# Reshaping a nanobody against a fungal protein

The target is a protein from Agaricomycetes containing a putative phosphogluconate dehydrogenase C-terminal domain: MSYAGLSKGITGLFITIILAAHANSPATSEALLQELNDSQPELLARIIRTVPAMIPKAYRWVGEMEEIAGFVGGGEGEIYQGMAKVFGRVEASVATGNDDVERLQEFVEAAKRRKGI

Our starting binder is this nanobody: EVQLQASGGGLVQPGGSLRLSCAASGIVDSIHMTSWYRQAPGKQREVVATILSIGEIGYQDSVEGRFTISRDMAKNTVYLQMNSLKPEDTAVYFCNARDRDDEQTQYWGQGTQVTVSS

Predicted structure:
């Protein structure tokens, strides 16, 4: 229960900030990528591995985040209700074919180019 | 078991509006996701909008900004407000629900015809 909340919660934060940076501007998205590459290369490597792997699994993670929200409870449980919505957004993108998933994949490909892989 | 009843189709001119309704009955608490699909003659059925039980919403790119999916929890009804309709929106529209506990279980409503024509 608690490890899944940490592990998948971290992936949910990646999704959240990647999509928010894209919605802000191309410059914001590039700055995020550059800062991760310069200051947090281990997190960038984790983004490259976990974000693509998550996309086909997001539908299952909605329910898992709701369970963790119930376990945590109270105001802090709202963190995991938010994570359920993040993975729900990905599930909805997979279902409709809208561009959210494409934006995540584009960020990952740009990250791979920065790391030369 | 869930039963879905779709309604609200009709004939409108380009630029017009329609609201579709998808009323659910039966064991409605098991629904995880409700979607609107459409199928034009000779085309494959495609999803146009979806709403999850947790409230998260997605749209196909071609309808985003024109269509709005919403839900009335008290009536167990999901709506699709269709504005700025175009001839390419002409299709039979179906509502679909997916079960929370069995990812393979889907329920389909009968279709409702939407025709956008001058």
């Amino acid at each position: 229960m608690s490890y899944a909340g940490l592990s998948k919660g971290i992936t949910g934060l990646f999704i959240t900030i990647i999509l928010a940076a894209h919605a802000n501007s191309p410059a914001t998205s590039e700055a995020l990528l550059q800062e991760l590459n310069d200051s947090q290369p281990e997190l960038l490597a984790r983004i490259i591995r976990t974000v693509p792997a998550m996309i086909p699994k997001a539908y299952r993670w909605v329910g898992e985040m709701e369970e963790i929200a119930g376990f945590v409870g109270g105001g802090e449980g709202e963190i995991y209700q938010g994570m359920a919505k993040v993975f729900g957004r990905v599930e909805a993108s997979v279902a409709t074919g809208n561009d959210d998933v494409e934006r995540l994949q584009e960020f990952v490909e740009a990250a791979k180019r920065r790391k030369g892989i | 078991e869930v039963q879905l009843q779709a309604s609200g189709g009709g004939l409108v001119q380009p630029g017009g509006s329609l609201r579709l309704s998808c009323a659910a009955s039966g064991i409605v608490d098991s629904i995880h996701m409700t979607s609107w699909y459409r199928q034009a003659p000779g085309k494959q059925r495609e999803v146009v909008a979806t709403i999850l039980s947790i409230g998260e919403i997605g749209y196909q790119d071609s309808v985003e900004g024109r269509f709005t999916i919403s839900r009335d929890m008290a009536k167990n009804t999901v709506y699709l407000q269709m504005n700025s309709l175009k001839p390419e929106d002409t299709a039979v529209y179906f509502c679909n629900a997916r079960d929370r506990d069995d990812e393979q279980t889907q329920y389909w409503g009968q279709g409702t015809q939407v025709t956008v024509s001058s």

The site is mostly helical. It takes in target Y59, V62 and E66, a stretch from A84 to T96, and then G97, N98 and D99. Residues are numbered sequentially along each chain, without an antibody numbering scheme.

Every structure here is computed, and every effect comes from comparing predicted interfaces rather than from measurement. We begin with a nanobody that cannot be placed reliably on the target.

## 1. L52→Q/G58→Y

In CDR2, L52→Q/G58→Y gives a predicted loss. One mutation trades a hydrophobic side chain for a polar amide, and the other puts a ring where there was no side chain. Neither design has a dependable pose, so contacts cannot tell us why.

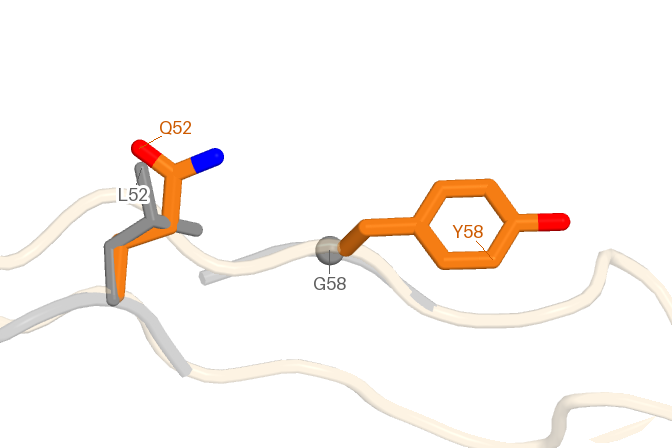
L52→Q/G58→Y, with the old binder laid onto the new pose and no target residue near enough to draw; in close-ups, old side chains are gray, new ones orange and target residues blue. In every panel, a dashed line is a polar contact in that particular model; only those that persist from model to model count as bonds in the text.

## 2. T50→V

T50→V, also in CDR2, brings a large predicted gain. The nanobody now settles into a definite pose, with V50 against target A92 and T96. Valine has nearly the shape of threonine but replaces its hydroxyl with a methyl, which probably suits these small, methyl-bearing neighbors. This becomes the working design.

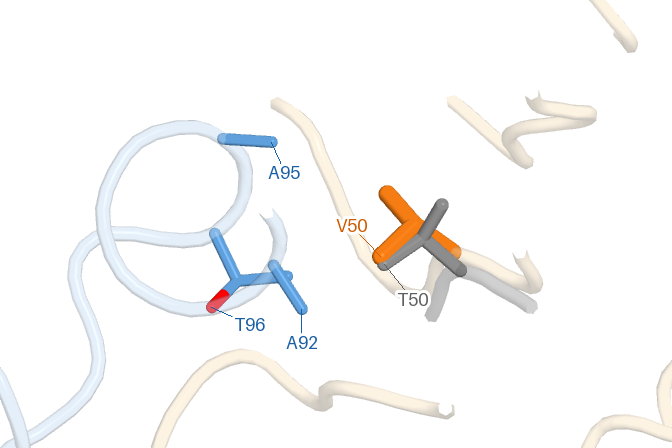
T50→V beside target A92, A95 and T96.

## 3. Y59→F/E103→Y

Next comes Y59→F/E103→Y, a predicted gain that we keep. Binder position 59 gives up a backbone hydrogen bond with target T96 and now only grazes T96 and N98. In CDR3, E103 already lay against the target's own Y59; tyrosine keeps that contact, leans on target E91 and hydrogen bonds to it. Replacing an acid with a donor near E91 is a plausible explanation, though the two mutations are not separated.

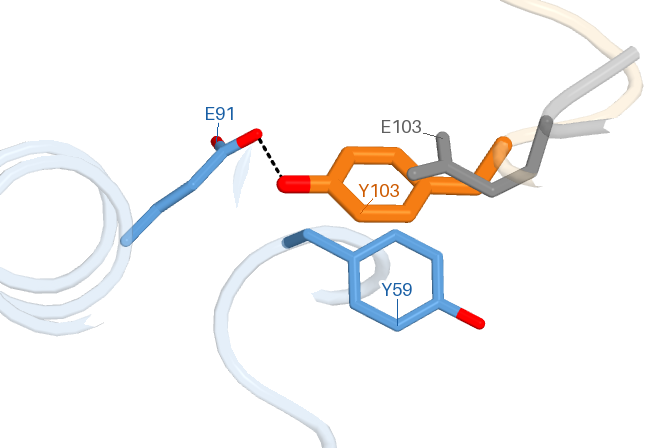
E103→Y with target Y59 and E91.

## 4. L52→S/I54→V/E56→D/F59→P

With L52→S/I54→V/E56→D/F59→P, we see a large predicted loss, and the pose becomes uncertain. In the working design, L52 rests on target G88 and E91, I54 on V62, E66 and A84, and E56 on G88 and R89. Shortening all three may leave gaps, while proline at the lightly engaged position 59 could strain the backbone.

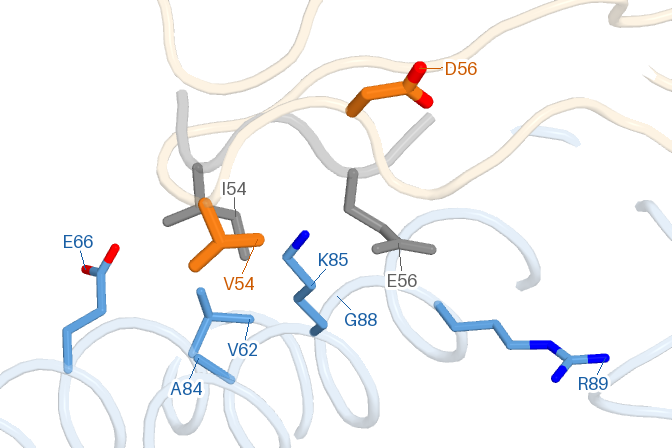
I54→V and E56→D near target V62, E66, A84, K85, G88 and R89.

## 5. I54→V

On its own, I54→V leaves the prediction essentially level. Valine still reaches target V62 and E66 but misses A84. Meanwhile, binder E56 picks up target K85, and framework D61 leaves target N98. So this mutation alone does not account for the previous loss. The working design keeps I54.

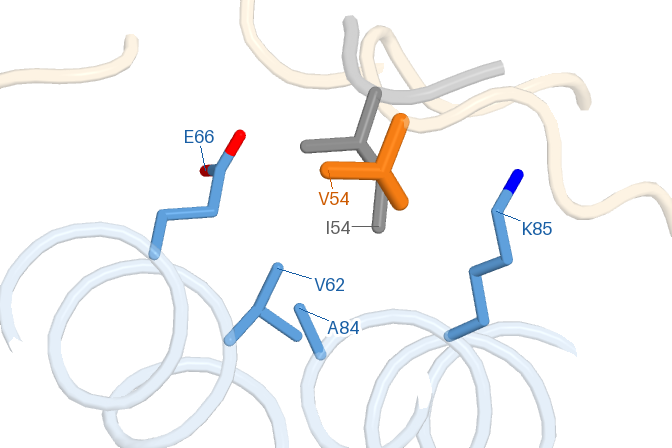
I54→V among target V62, E66, A84 and K85.

## 6. V50→I/G58→E/F59→L/Y103→V

The combination V50→I/G58→E/F59→L/Y103→V produces a large predicted loss. No reliable pose remains. Valine at 103 cannot supply the hydrogen bond to target E91, and the larger residues at 50 and 58 may crowd target A92 and T96. Position 59 had little contact to lose, but we cannot apportion the blame.

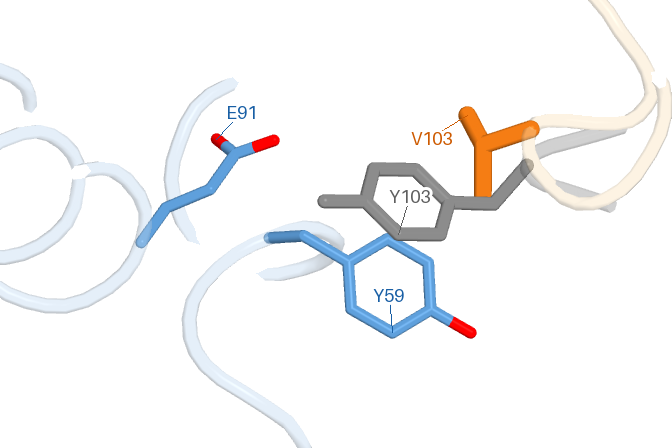
Y103→V, laid onto the earlier design's pose, with target Y59 and E91.

## 7. H32→G/L52→F/E56→R/Y103→E

For H32→G/L52→F/E56→R/Y103→E, the predicted loss is large, again without a trustworthy pose. H32, in CDR1, had touched target V62 and E91, and both it and Y103 had hydrogen bonded to E91. Those donors are now gone. A ring at 52 may also fit poorly over target G88, and arginine at 56 could repel target R89.

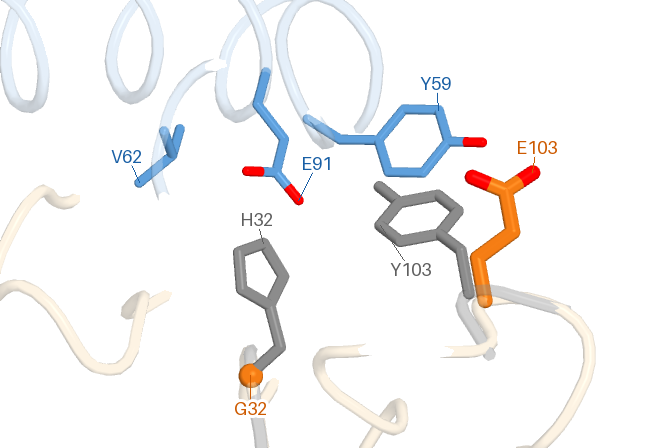
Y103→E and H32→G, laid onto the earlier design's pose, with target Y59, V62 and E91.

## 8. I57→V

I57→V makes no real difference to the prediction. Either side chain merely brushes target A92, which suggests that the extra carbon contributes little. Binder F59 acquires a backbone hydrogen bond with target N98, to no evident benefit. We stay with I57.

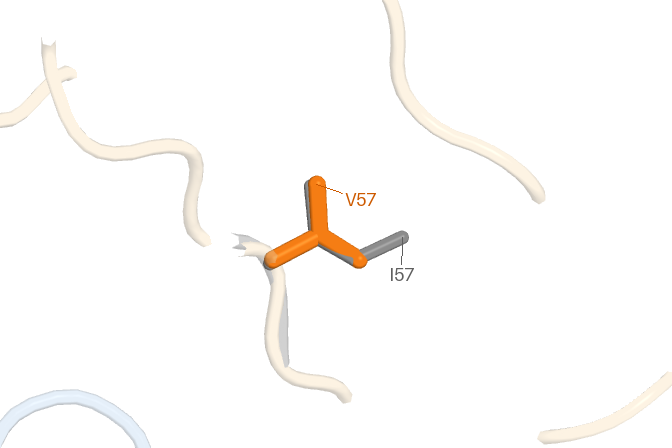
I57→V, with no target residue close enough to be drawn.

## 9. M33→R/L52→I/I54→V/Q106→E

A predicted gain follows from M33→R/L52→I/I54→V/Q106→E, and all four mutations go forward. In CDR1, methionine had rested on target A95; arginine instead forms a salt bridge with E91, an attractive explanation that this design cannot isolate. I52 keeps leucine's contacts with target G88 and E91. V54 retains V62, E66 and A84 and adds K85, including a backbone hydrogen bond. Position 106 makes no lasting contact either way.

Elsewhere, binder E56 reaches target K85, while V47 leaves A95 and D61 leaves N98. Y103 no longer leans on target E91 but still hydrogen bonds to it.

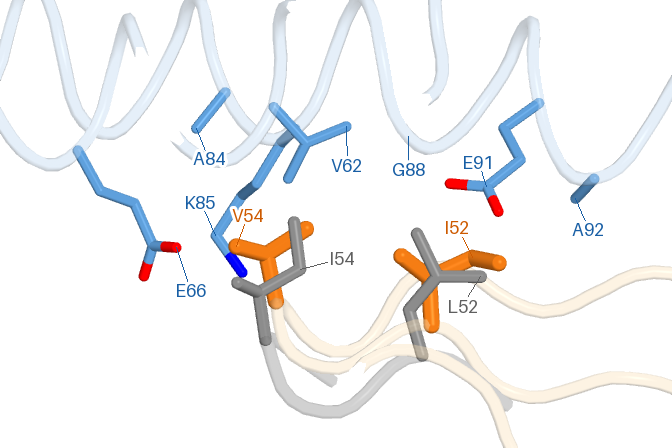
I54→V and L52→I with target V62, E66, A84, K85, G88, E91 and A92.

## 10. G58→R/Y103→R

Two arginines, G58→R/Y103→R, lead to a large predicted loss. Where glycine hardly met the target, R58 lies against R89, A92, T96 and N98 and forms a salt bridge with D100. R103 keeps target Y59, loses the bond to E91 and meets R60. Each new arginine thus sits beside a target arginine, R89 or R60, and repulsion may outweigh the added contacts.

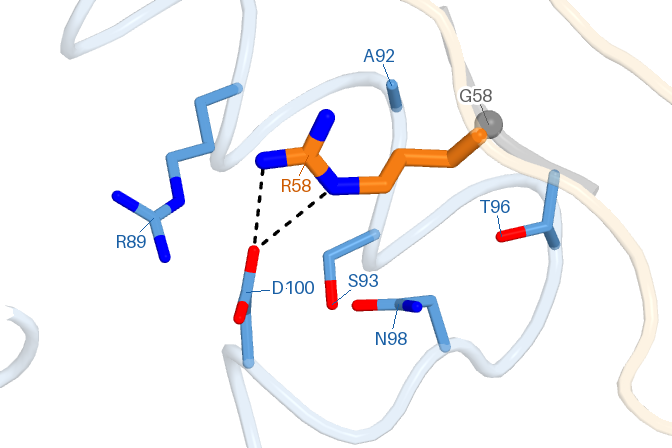
G58→R with target R89, A92, S93, T96, N98 and D100.

## 11. I57→T/F59→I

From I57→T/F59→I we get a predicted gain, and a new working design. Position 57 still skims target A92, and position 59 still skims T96 and N98. The contacts do not explain the improvement.

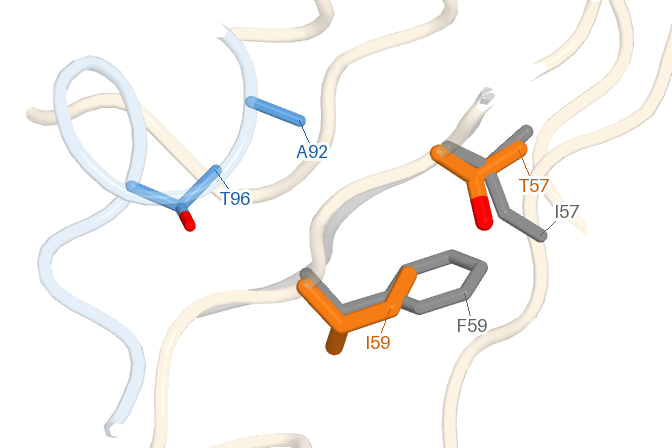
F59→I and I57→T near target A92 and T96.

## 12. V50→I/V54→L/T57→S/Y103→W

V50→I/V54→L/T57→S/Y103→W results in a large predicted loss and an unresolved pose. V50 had been nestled against target A92, A95 and T96, and V54 against V62, E66, A84 and K85, so bigger side chains may not fit. Tryptophan also lacks the hydroxyl that tyrosine can offer target E91. Position 57 was peripheral, but none of these mutations is tested alone.

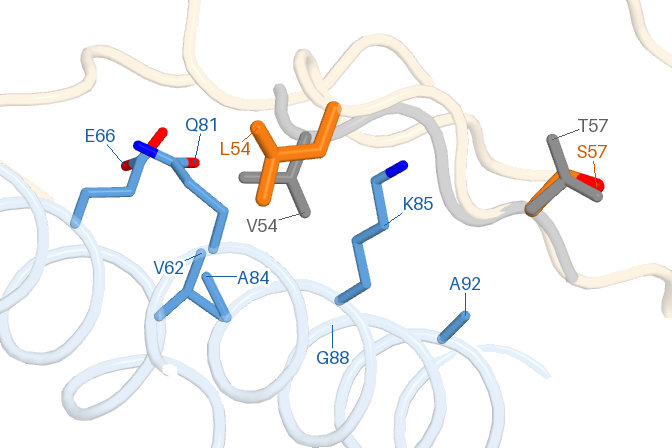
V54→L and T57→S with target V62, E66, Q81, A84, K85, G88 and A92.

## 13. R33→N

The single mutation R33→N comes out as a predicted loss. The salt bridge with target E91 becomes a neutral hydrogen bond, and binder V50 slips off target A95. Arginine's charge and reach therefore seem to matter, and we keep it.

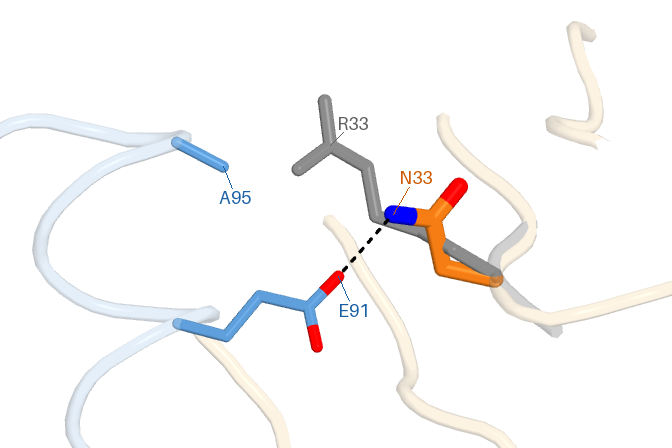
R33→N with target E91 and A95.

## 14. V50→Y

When we make V50→Y, the predicted loss is large. The nanobody can no longer be placed with confidence. Valine sat snugly against target A92, A95 and T96, where a tyrosine ring probably has no room. Since threonine also fared much worse, this spot appears to need a side chain both small and nonpolar.

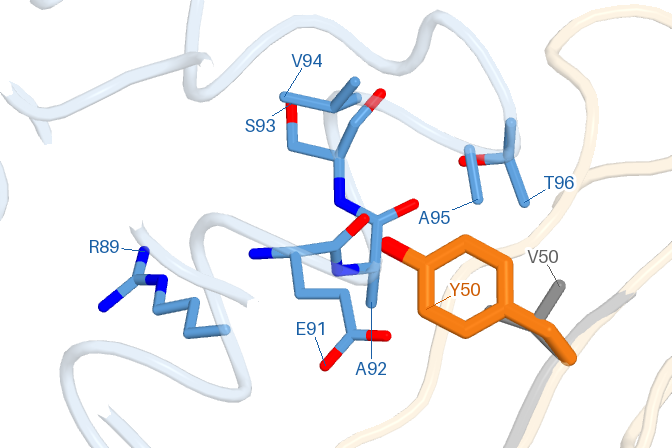
V50→Y, laid onto the earlier design's pose, with nearby target residues including A92, A95 and T96.

## 15. H32→Y

H32→Y registers a predicted loss. Histidine touched target V62 and E91 and hydrogen bonded to E91; tyrosine meets target Y59 instead. Binder Y103 loses its own bond to E91 too. New contacts from R33 to target A95 and from Y103 to target R60 do not compensate, suggesting that the larger ring disturbs the network around E91.

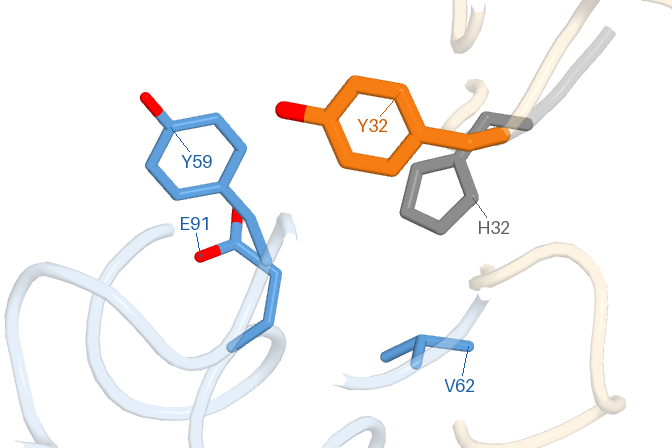
H32→Y with target Y59, V62 and E91.

## 16. I52→L/I59→Y

Restoring two starting residues, I52→L/I59→Y, carries a large predicted loss. Leucine keeps target G88 and E91 but misses A92, and binder Y59 recovers its backbone hydrogen bond with target T96. Meanwhile, V50 loses target A95, and V54 loses A84 and K85. CDR2 seems to sit less closely along the helix, though either mutation could be responsible.

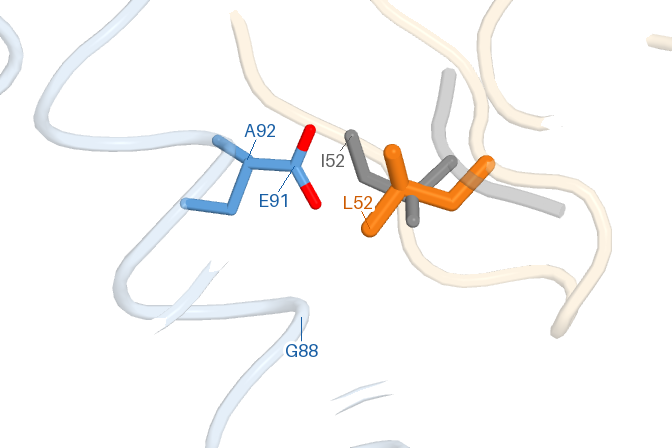
I52→L with target G88, E91 and A92.

## What this target wants

The best overall is design 11, a large predicted gain over the start, with a confidently modelled interface: EVQLQASGGGLVQPGGSLRLSCAASGIVDSIHRTSWYRQAPGKQREVVAVIISVGETGIQDSVEGRFTISRDMAKNTVYLQMNSLKPEDTAVYFCNARDRDDYQTEYWGQGTQVTVSS

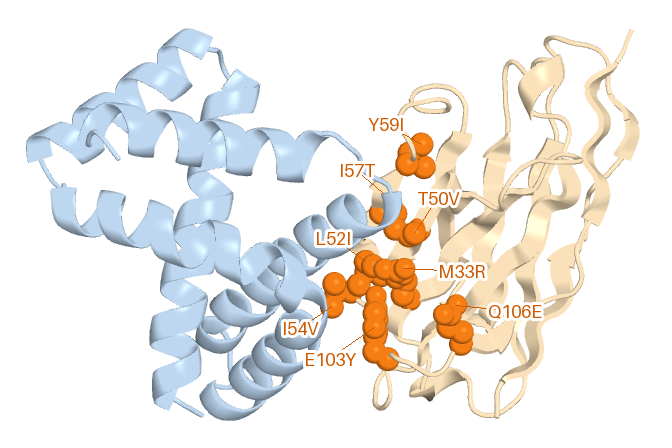
The final complex, with the target pale blue, the binder pale orange and side chains that differ from the start as orange spheres.

The predictions favor surrounding target E91 with complementary partners: histidine at binder position 32, a salt-bridging arginine at 33, and a tyrosine at 103 that also rests on target Y59. Single mutations support the first two, while the evidence for Y103 comes from combinations.

They also favor compact, branched hydrophobic residues in CDR2. Valine at 50, against target A92, A95 and T96, is the clearest case. I52 covers target G88, E91 and A92, and position 54 accepts valine or isoleucine beside target V62 and E66. Binder E56 along target K85, G88 and R89, and framework V47 on T96, complete the interface. T57 and I59 are favored as a pair despite their faint contacts. Framework D61 remains near the like-charged target D99, and no design tests changing it.

What the predictions discourage is a polar or bulky residue at binder position 50, losing the bonds to target E91, and, more tentatively, placing arginines beside target R60 and R89. Extra contacts alone do not ensure a predicted gain when shape or charge is mismatched.